Biochemist: How does a small helical binder hold a surface where charged arginines lie beside aromatic rings and a proline-rich turn? The target is a DUF3263 domain-containing protein from Streptomycetaceae.

Target sequence: MSAETGREPAEGGPADTAEAADVEYAADAAGTPEGAAGGTLSERDRALLAVERQGWPGPGEKERAVRERLDMSPTRYYQLLNALLDDPRALAHDPVTVNRLRRRREARRARR

Starting 68-residue minibinder: MFFDYDDAENREEFLRYARRFLRRLRRELERDGVSPREIDDIIDLALDYLEEAFEPLERRLRRRRRRR

Backbone model:
């Protein structure tokens, strides 16, 4: 009478934990760190670079787009953008924009 | 259309905006505990943008002076 309750949960329980080990088995694919370490930029970070690549007729329009499209302050925007310049995923995604901004950063540091 | 920057009053307004924007940016970064070195880099990013926005204005002001 009691064997049925113990047997089926036990089978599912350890095997379900072993299925979590199947997630760990997917780490075999992570043996190539490109898949995990070279992940893609978040949609938000891609949008930051897109705003930077776009031409804006004036500063008010860019600031408005940052608040409306990205739902963030301009201060947060530039803080995140500065961090992206050192992110290899950002360089891989938009090398033209990132290299251009890196070059300007180097030039300004040299003038200081 | 785009901004009308054909007189000195509009240019002064742009520069006043830029100064106020950069001052607020610095104040907020300091409040958030951002290091002075990182603040300098962030201010430079904003300055690069403002300079690019100002360059087309200067070119248009030159054209209008020739017309006038």
């Amino acid at each position: 009478m009691s064997a049925e309750t113990g047997r089926e949960p036990a089978e599912g329980g350890p095997a379900d934990t072993a299925e979590a080990a199947d997630v760990e088995y997917a780490a075999d694919a992570a043996g190539t760190p490109e898949g995990a370490a070279g992940g893609t930029l978040s949609e938000r970070d891609r949008a930051l670079l897109a705003v930077e690549r776009q031409g804006w007729p004036g500063p008010g329009e860019k600031e408005r787009a940052v608040r409306e499209r990205l739902d963030m302050s301009p201060t947060r925007y530039y803080q995140l953008l500065n961090a992206l310049l050192d992110d290899p995923r950002a360089l891989a995604h938009d090398p033209v924009t990132v290299n251009r901004l890196r070059r300007r950063r180097e030039a300004r540091r040299a003038r200081r | 259309m785009f901004f009308d920057y054909d007189d000195a009053e509009n240019r002064e307004e742009f520069l006043r905006y830029a100064r106020r924007f950069l001052r607020r940016l610095r104040r907020e970064l300091e409040r958030d505990g951002v290091s002075p070195r990182e603040i300098d880099d962030i201010i430079d990013l904003a300055l690069d943008y403002l300079e690019e926005a100002f360059e087309p204005l200067e070119r248009r002001l030159r054209r209008r002076r020739r017309r006038r």

Structural biologist: It has to cover nonpolar surface without stranding polar groups away from water or a partner. Every structure and outcome here is a computational prediction about the interface, not a measurement.

Biochemist: What does I42->K + E52->R, in the binder's second helix, do?

Structural biologist: Predicted affinity falls sharply, and no reliable bound arrangement emerges. Originally, I42 rests against target Y78, Q79 and N82, while binder E52 pairs with target R100 and R104. Burying a lysine and facing arginines with another arginine could both be costly.

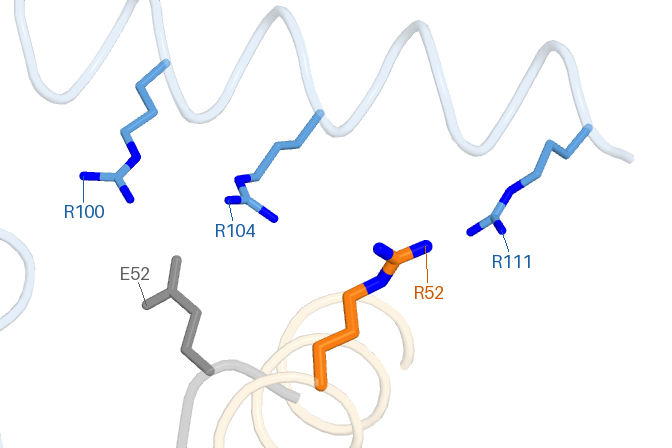
E52->R overlaid on the earlier pose near target R100, R104 and R111, with the old side chain gray, the new orange and target residues blue. These views use one predicted model apiece and draw its polar contacts as dashes; the text follows the consensus of the predictions, so the two can differ.

Biochemist: And R37->Q + E38->N, earlier in that helix?

Structural biologist: Predicted affinity is essentially unchanged. Glutamine removes a positive charge near target R109, and position 38 only grazes target N82 either way. Relieving that apparent repulsion brings no evident benefit in this pair.

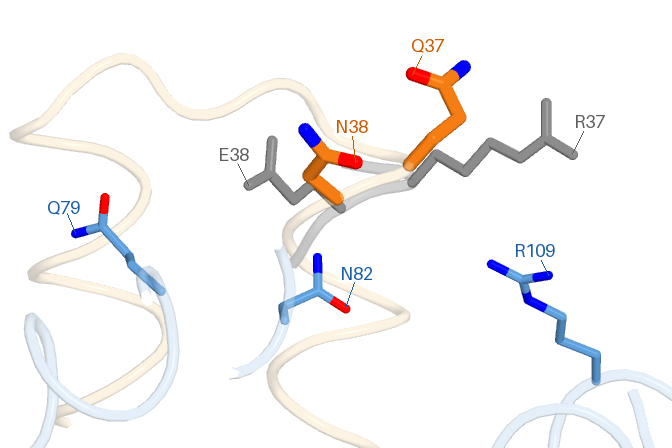
R37->Q + E38->N with target Q79, N82 and R109.

Biochemist: What about F3->M + D48->V?

Structural biologist: It ties with the start in silico. Loop residue 3 contributes little either way. Valine gives up a salt bridge to target R108 but lies against target R104 and R105. Binder E51 and E55 gain bridges to R104, perhaps compensating, while binder Y49 loses its hold on target G58 and P59.

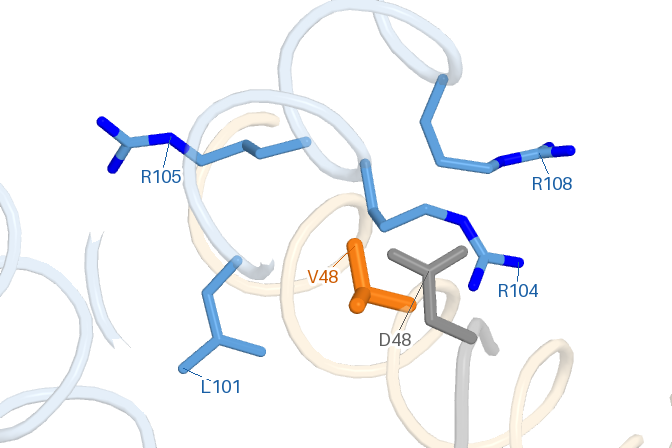
D48->V among target L101, R104, R105 and R108.

Biochemist: How does F2->Y + E38->Y fare?

Structural biologist: Expected binding stays level. Neither tyrosine, in the opening loop or the second helix, finds a lasting partner on the target.

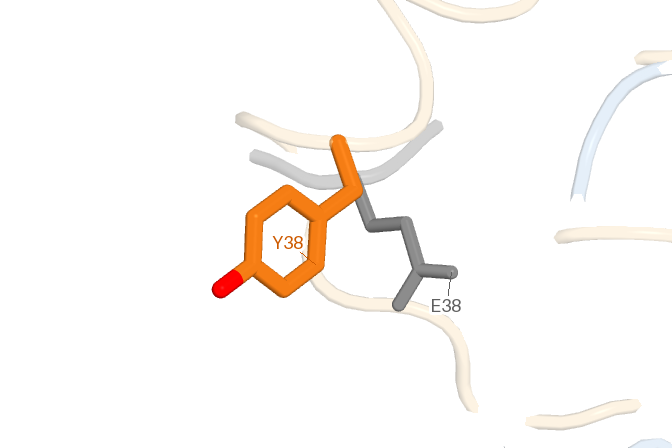
E38->Y, with the old binder overlaid on the new pose and no target residue close enough to draw.

Biochemist: And Y5->I + E28->L + R37->F?

Structural biologist: That variant underperforms in silico. In the first helix, leucine cannot keep E28's hydrogen bond to target T75, and position 5 loses a faint contact with target P59. F37 skims target R112, whose salt bridge to binder D40 gives way to a backbone hydrogen bond. The lost polar pairings may explain the decline.

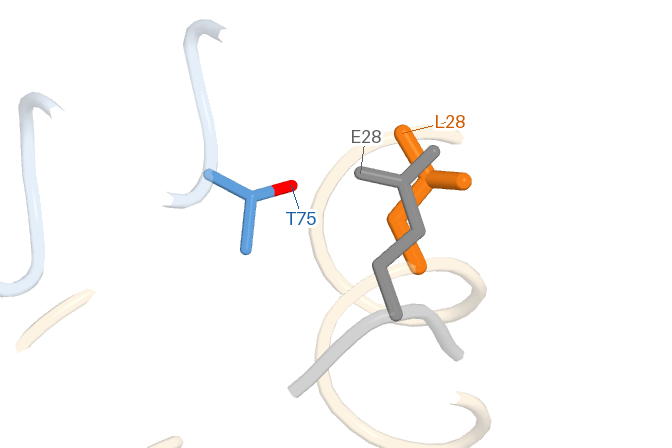
E28->L beside target T75.

Biochemist: What happens with L15->F + Y49->F + E51->D?

Structural biologist: Predicted affinity rises, making this the current lead. Binder Y49 sits against target W56, P59 and K62 and hydrogen-bonds to the G58 backbone. Phenylalanine loses that bond but nestles against the same residues, suggesting the ring matters more than the hydroxyl. The shorter D51 keeps the bridge to target R108, and F15 stays off the interface. No single change can be credited.

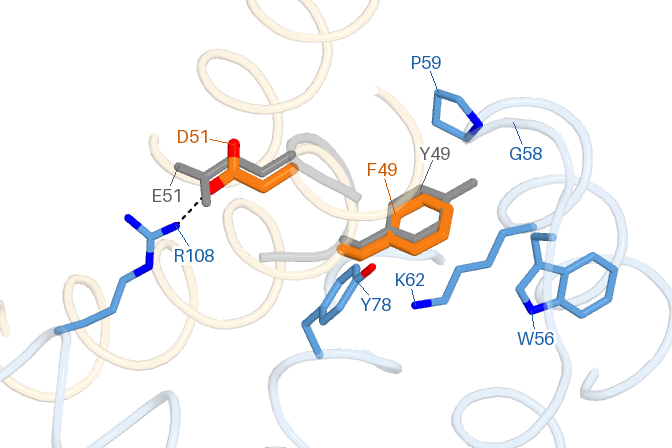
Y49->F + E51->D with target W56, G58, P59, K62, Y78 and R108.

Biochemist: From there, what of F14->Y + D48->S + F49->W?

Structural biologist: It is expected to be a much weaker binder. Position 14 still meets target P59, but serine drops the bridge to target R108, and tryptophan loses target W56 and K62. Since the valine variant tolerates losing that bridge, I suspect the larger ring fits poorly.

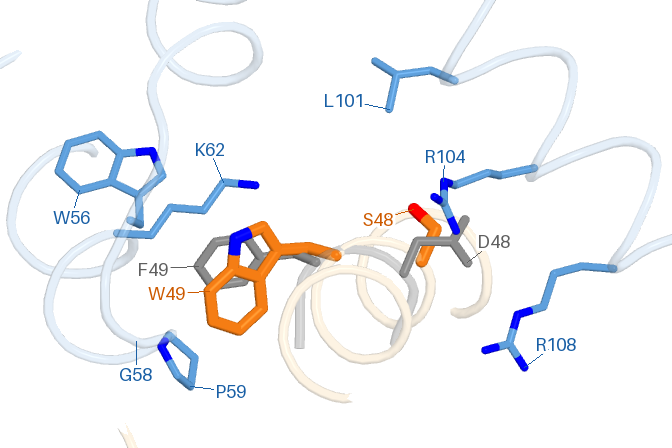
D48->S + F49->W with target W56, P59, K62, R104 and R108.

Biochemist: And D41->E + D44->W?

Structural biologist: A large predicted loss. In the current lead, D41 bridges to target R109 and R112, and D44 to R112. All those links disappear, although tryptophan still leans on target R108. Glutamate keeps the charge, so the acid's exact placement may matter, or its bulky neighbor may disturb it.

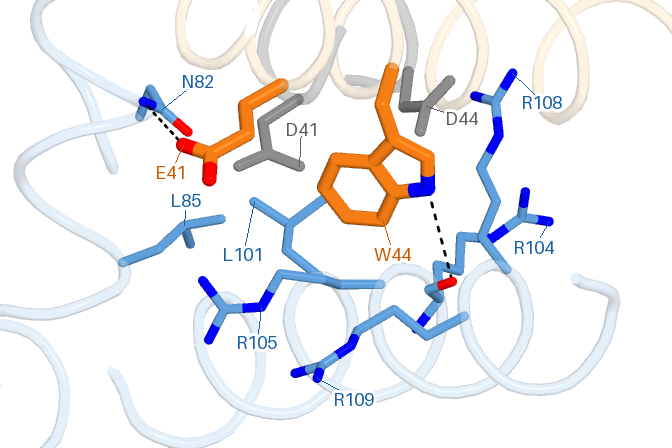
D41->E + D44->W near target N82, R105, R108 and R109.

Biochemist: How about D44->Y + F49->Q + D51->E?

Structural biologist: Predicted affinity falls. Tyrosine trades the salt bridge to target R112 for a hydrogen bond. Q49 hydrogen-bonds to the target's E52 and K62 but leaves its W56 and P59, and binder E51 disengages from target R108. The new bonds apparently cannot repay the lost ring contacts and charge pairs.

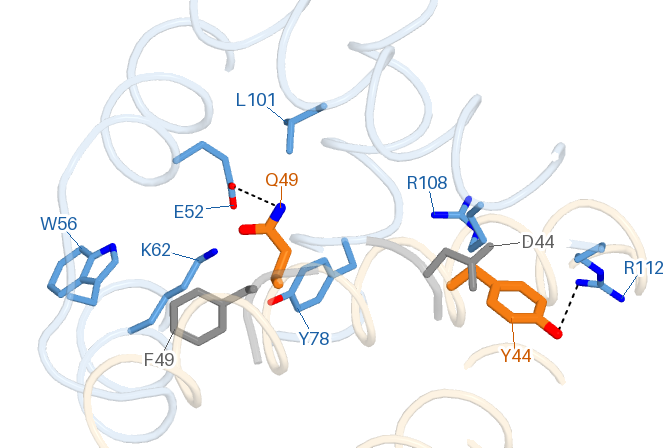
D44->Y + F49->Q with target E52, W56, K62, Y78, R108 and R112.

Biochemist: What does Y17->L + D40->Y + I42->Y give?

Structural biologist: It badly underperforms in silico, with no dependable placement on the target. The changes remove Y17's hydrogen bonds to target E63 and the P59 backbone, remove an acid paired with target R112, and may crowd target Y78. Any of these could be responsible.

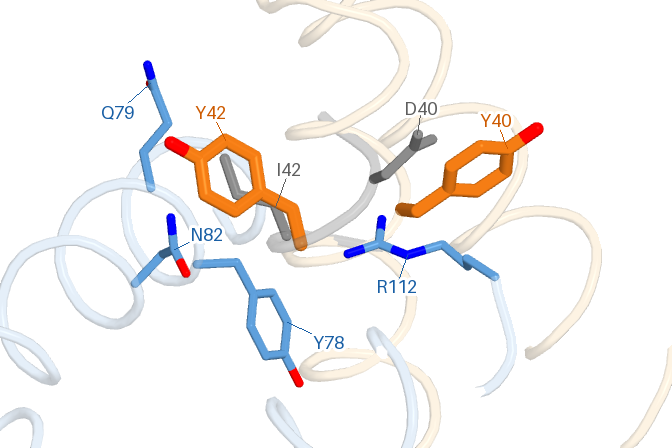
D40->Y + I42->Y overlaid on the earlier pose, with target Y78, Q79, N82 and R112.

Biochemist: And D41->W + D51->E?

Structural biologist: Predicted affinity drops steeply. Tryptophan lies along target R105 and R109 but cannot replace aspartate's salt bridges, and binder D44 also loses its bridge to target R112. E51 stays paired with target R108, which points toward position 41 as the likelier cause.

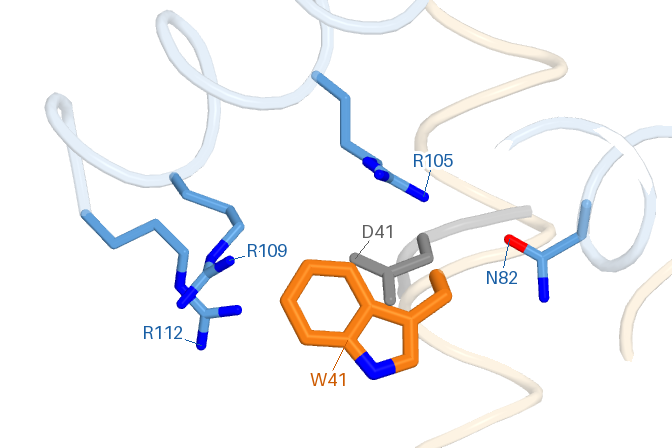
D41->W among target N82, R105, R109 and R112.

Biochemist: What about A53->Q + E55->R, further along the second helix?

Structural biologist: This variant outperforms in silico and becomes the current lead. Alanine hardly reaches the target's turn, whereas glutamine hydrogen-bonds to the backbone of target W56 and G58 and covers G58 and P59, though binder F49 loses contact with G58. An amide can both donate and accept hydrogen bonds, which suits exposed backbone. Position 55 has no stable partner either way, so Q53 is the plausible, unproven contributor.

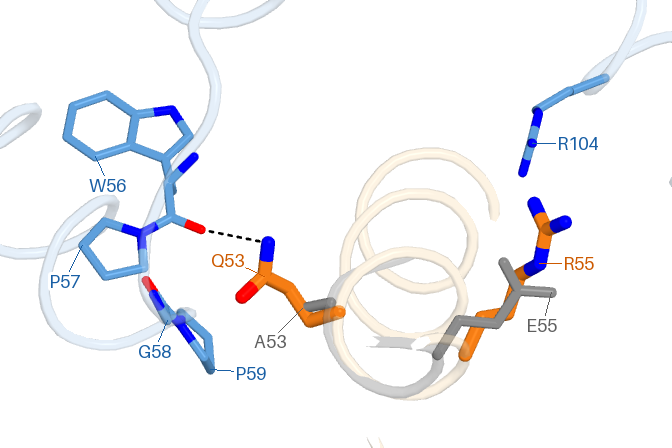
A53->Q + E55->R with target W56, P57, G58, P59 and R104.

Biochemist: How does A46->F + L47->W do?

Structural biologist: The predicted loss is large. Position 46 still meets target Y78, and 47 still just brushes target R108, but binder Q53 lets go of target G58 and P59. The added bulk may shift the helix, with consequences two turns away.

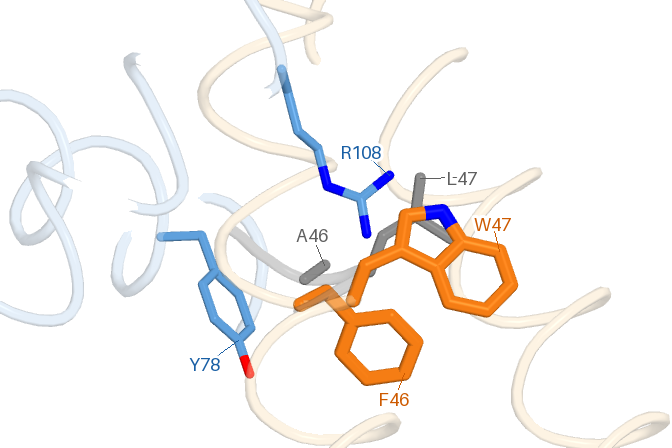
A46->F + L47->W beside target Y78 and R108.

Biochemist: And D48->N + P56->Q?

Structural biologist: It is expected to be a stronger binder and takes over as the current lead. Asparagine stays against target R104 and exchanges the salt bridge with target R108 for a hydrogen bond, while binder E52 slips off R104. Unlike proline, Q56 hydrogen-bonds to the backbone of target W56 and P57. Removing proline may also steady the helix, but these effects cannot be separated.

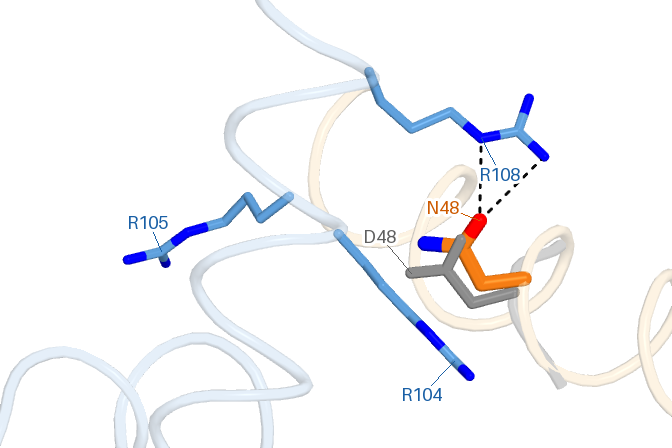
D48->N with target R104, R105 and R108.

Biochemist: What follows from D44->E + Q53->I?

Structural biologist: Predicted affinity plunges, and the complex has no trustworthy arrangement. Isoleucine's side chain cannot make glutamine's bonds to the target backbone, and lengthening D44 could misalign its pairing with target R112. Both are inferences from the old contacts.

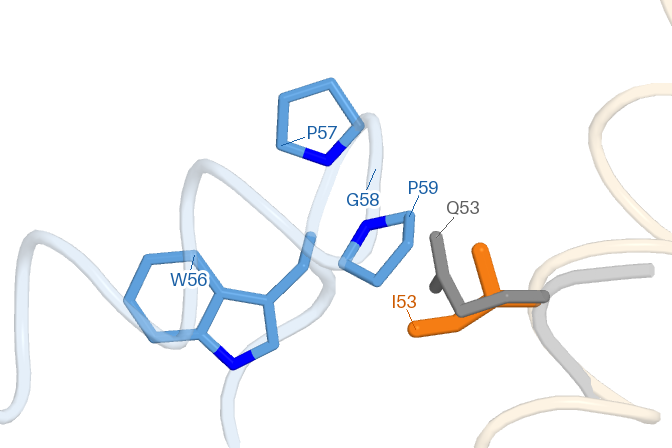
Q53->I overlaid on the earlier pose, with target W56, P57, G58 and P59.

Biochemist: And R31->A + L47->A + L50->F?

Structural biologist: There is no clear predicted gain or loss. Position 31 lies off the interface. A47 largely withdraws from target R108 while binder N48 settles against it, and phenylalanine preserves leucine's contact with target P59.

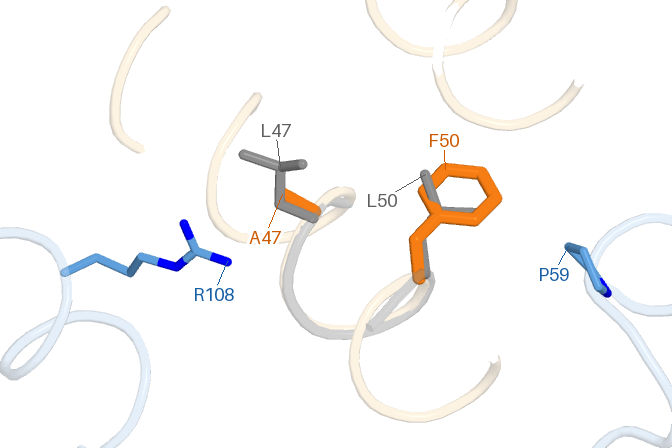
L47->A + L50->F with target P59 and R108.

Biochemist: What about D32->E + F54->Y?

Structural biologist: It matches the current lead in silico and is not kept. The longer E32 reaches from the first helix to hydrogen-bond with target Q79, while position 54 remains unengaged. Competition from water may leave that bond worth little.

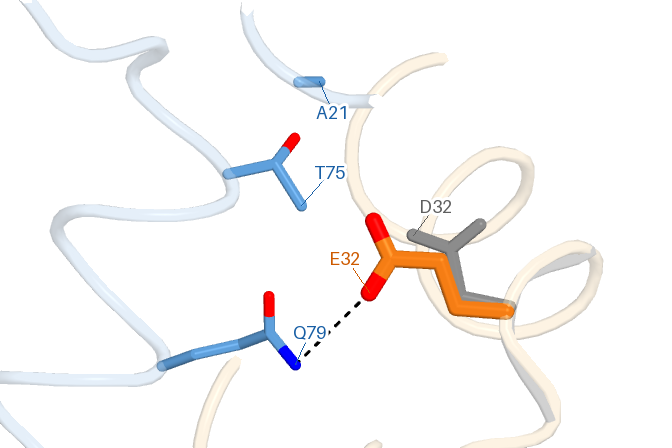
D32->E, with the old binder overlaid on the new pose, near target A21, T75 and Q79.

Biochemist: Which design comes out best overall?

Structural biologist: The one carrying L15->F + D48->N + Y49->F + E51->D + A53->Q + E55->R + P56->Q. It is predicted to bind far more strongly than the start, with a confidently modelled interface.

Its sequence: MFFDYDDAENREEFFRYARRFLRRLRRELERDGVSPREIDDIIDLALNFLDEQFRQLERRLRRRRRRR

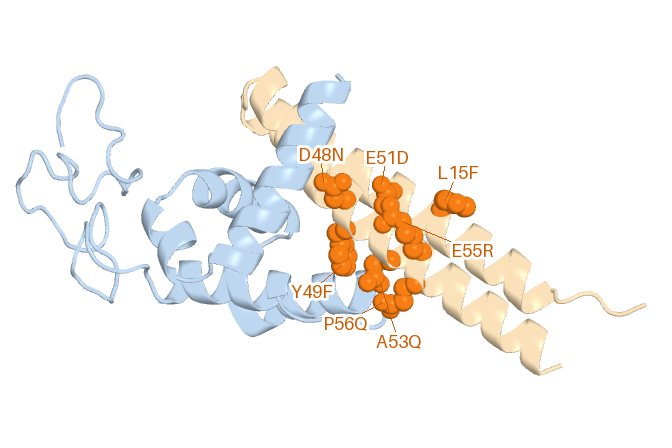
The whole final complex, with the target pale blue, the binder pale orange and side chains that differ from the start as orange spheres.

Biochemist: So what does this target want from a binder?

Structural biologist: The predictions favor aspartates at binder positions 40, 41 and 44, facing target R109 and R112, and an acid at 51 for target R108, while position 48 can be neutral. Around target Y78 they favor keeping the binder's nonpolar F21, I42, L45 and small A46, flanked by Y17 and E28 hydrogen-bonding to target E63 and T75. At the target's W56 to P59 turn, they favor phenylalanine at binder position 49 and glutamines at 53 and 56 that reach the backbone.

Because the changes come in groups, the warnings are inferences. The predictions argue against disturbing the aspartate cluster, putting charge or a large ring at 42, crowding 46 and 47, or replacing F49 with tryptophan or glutamine.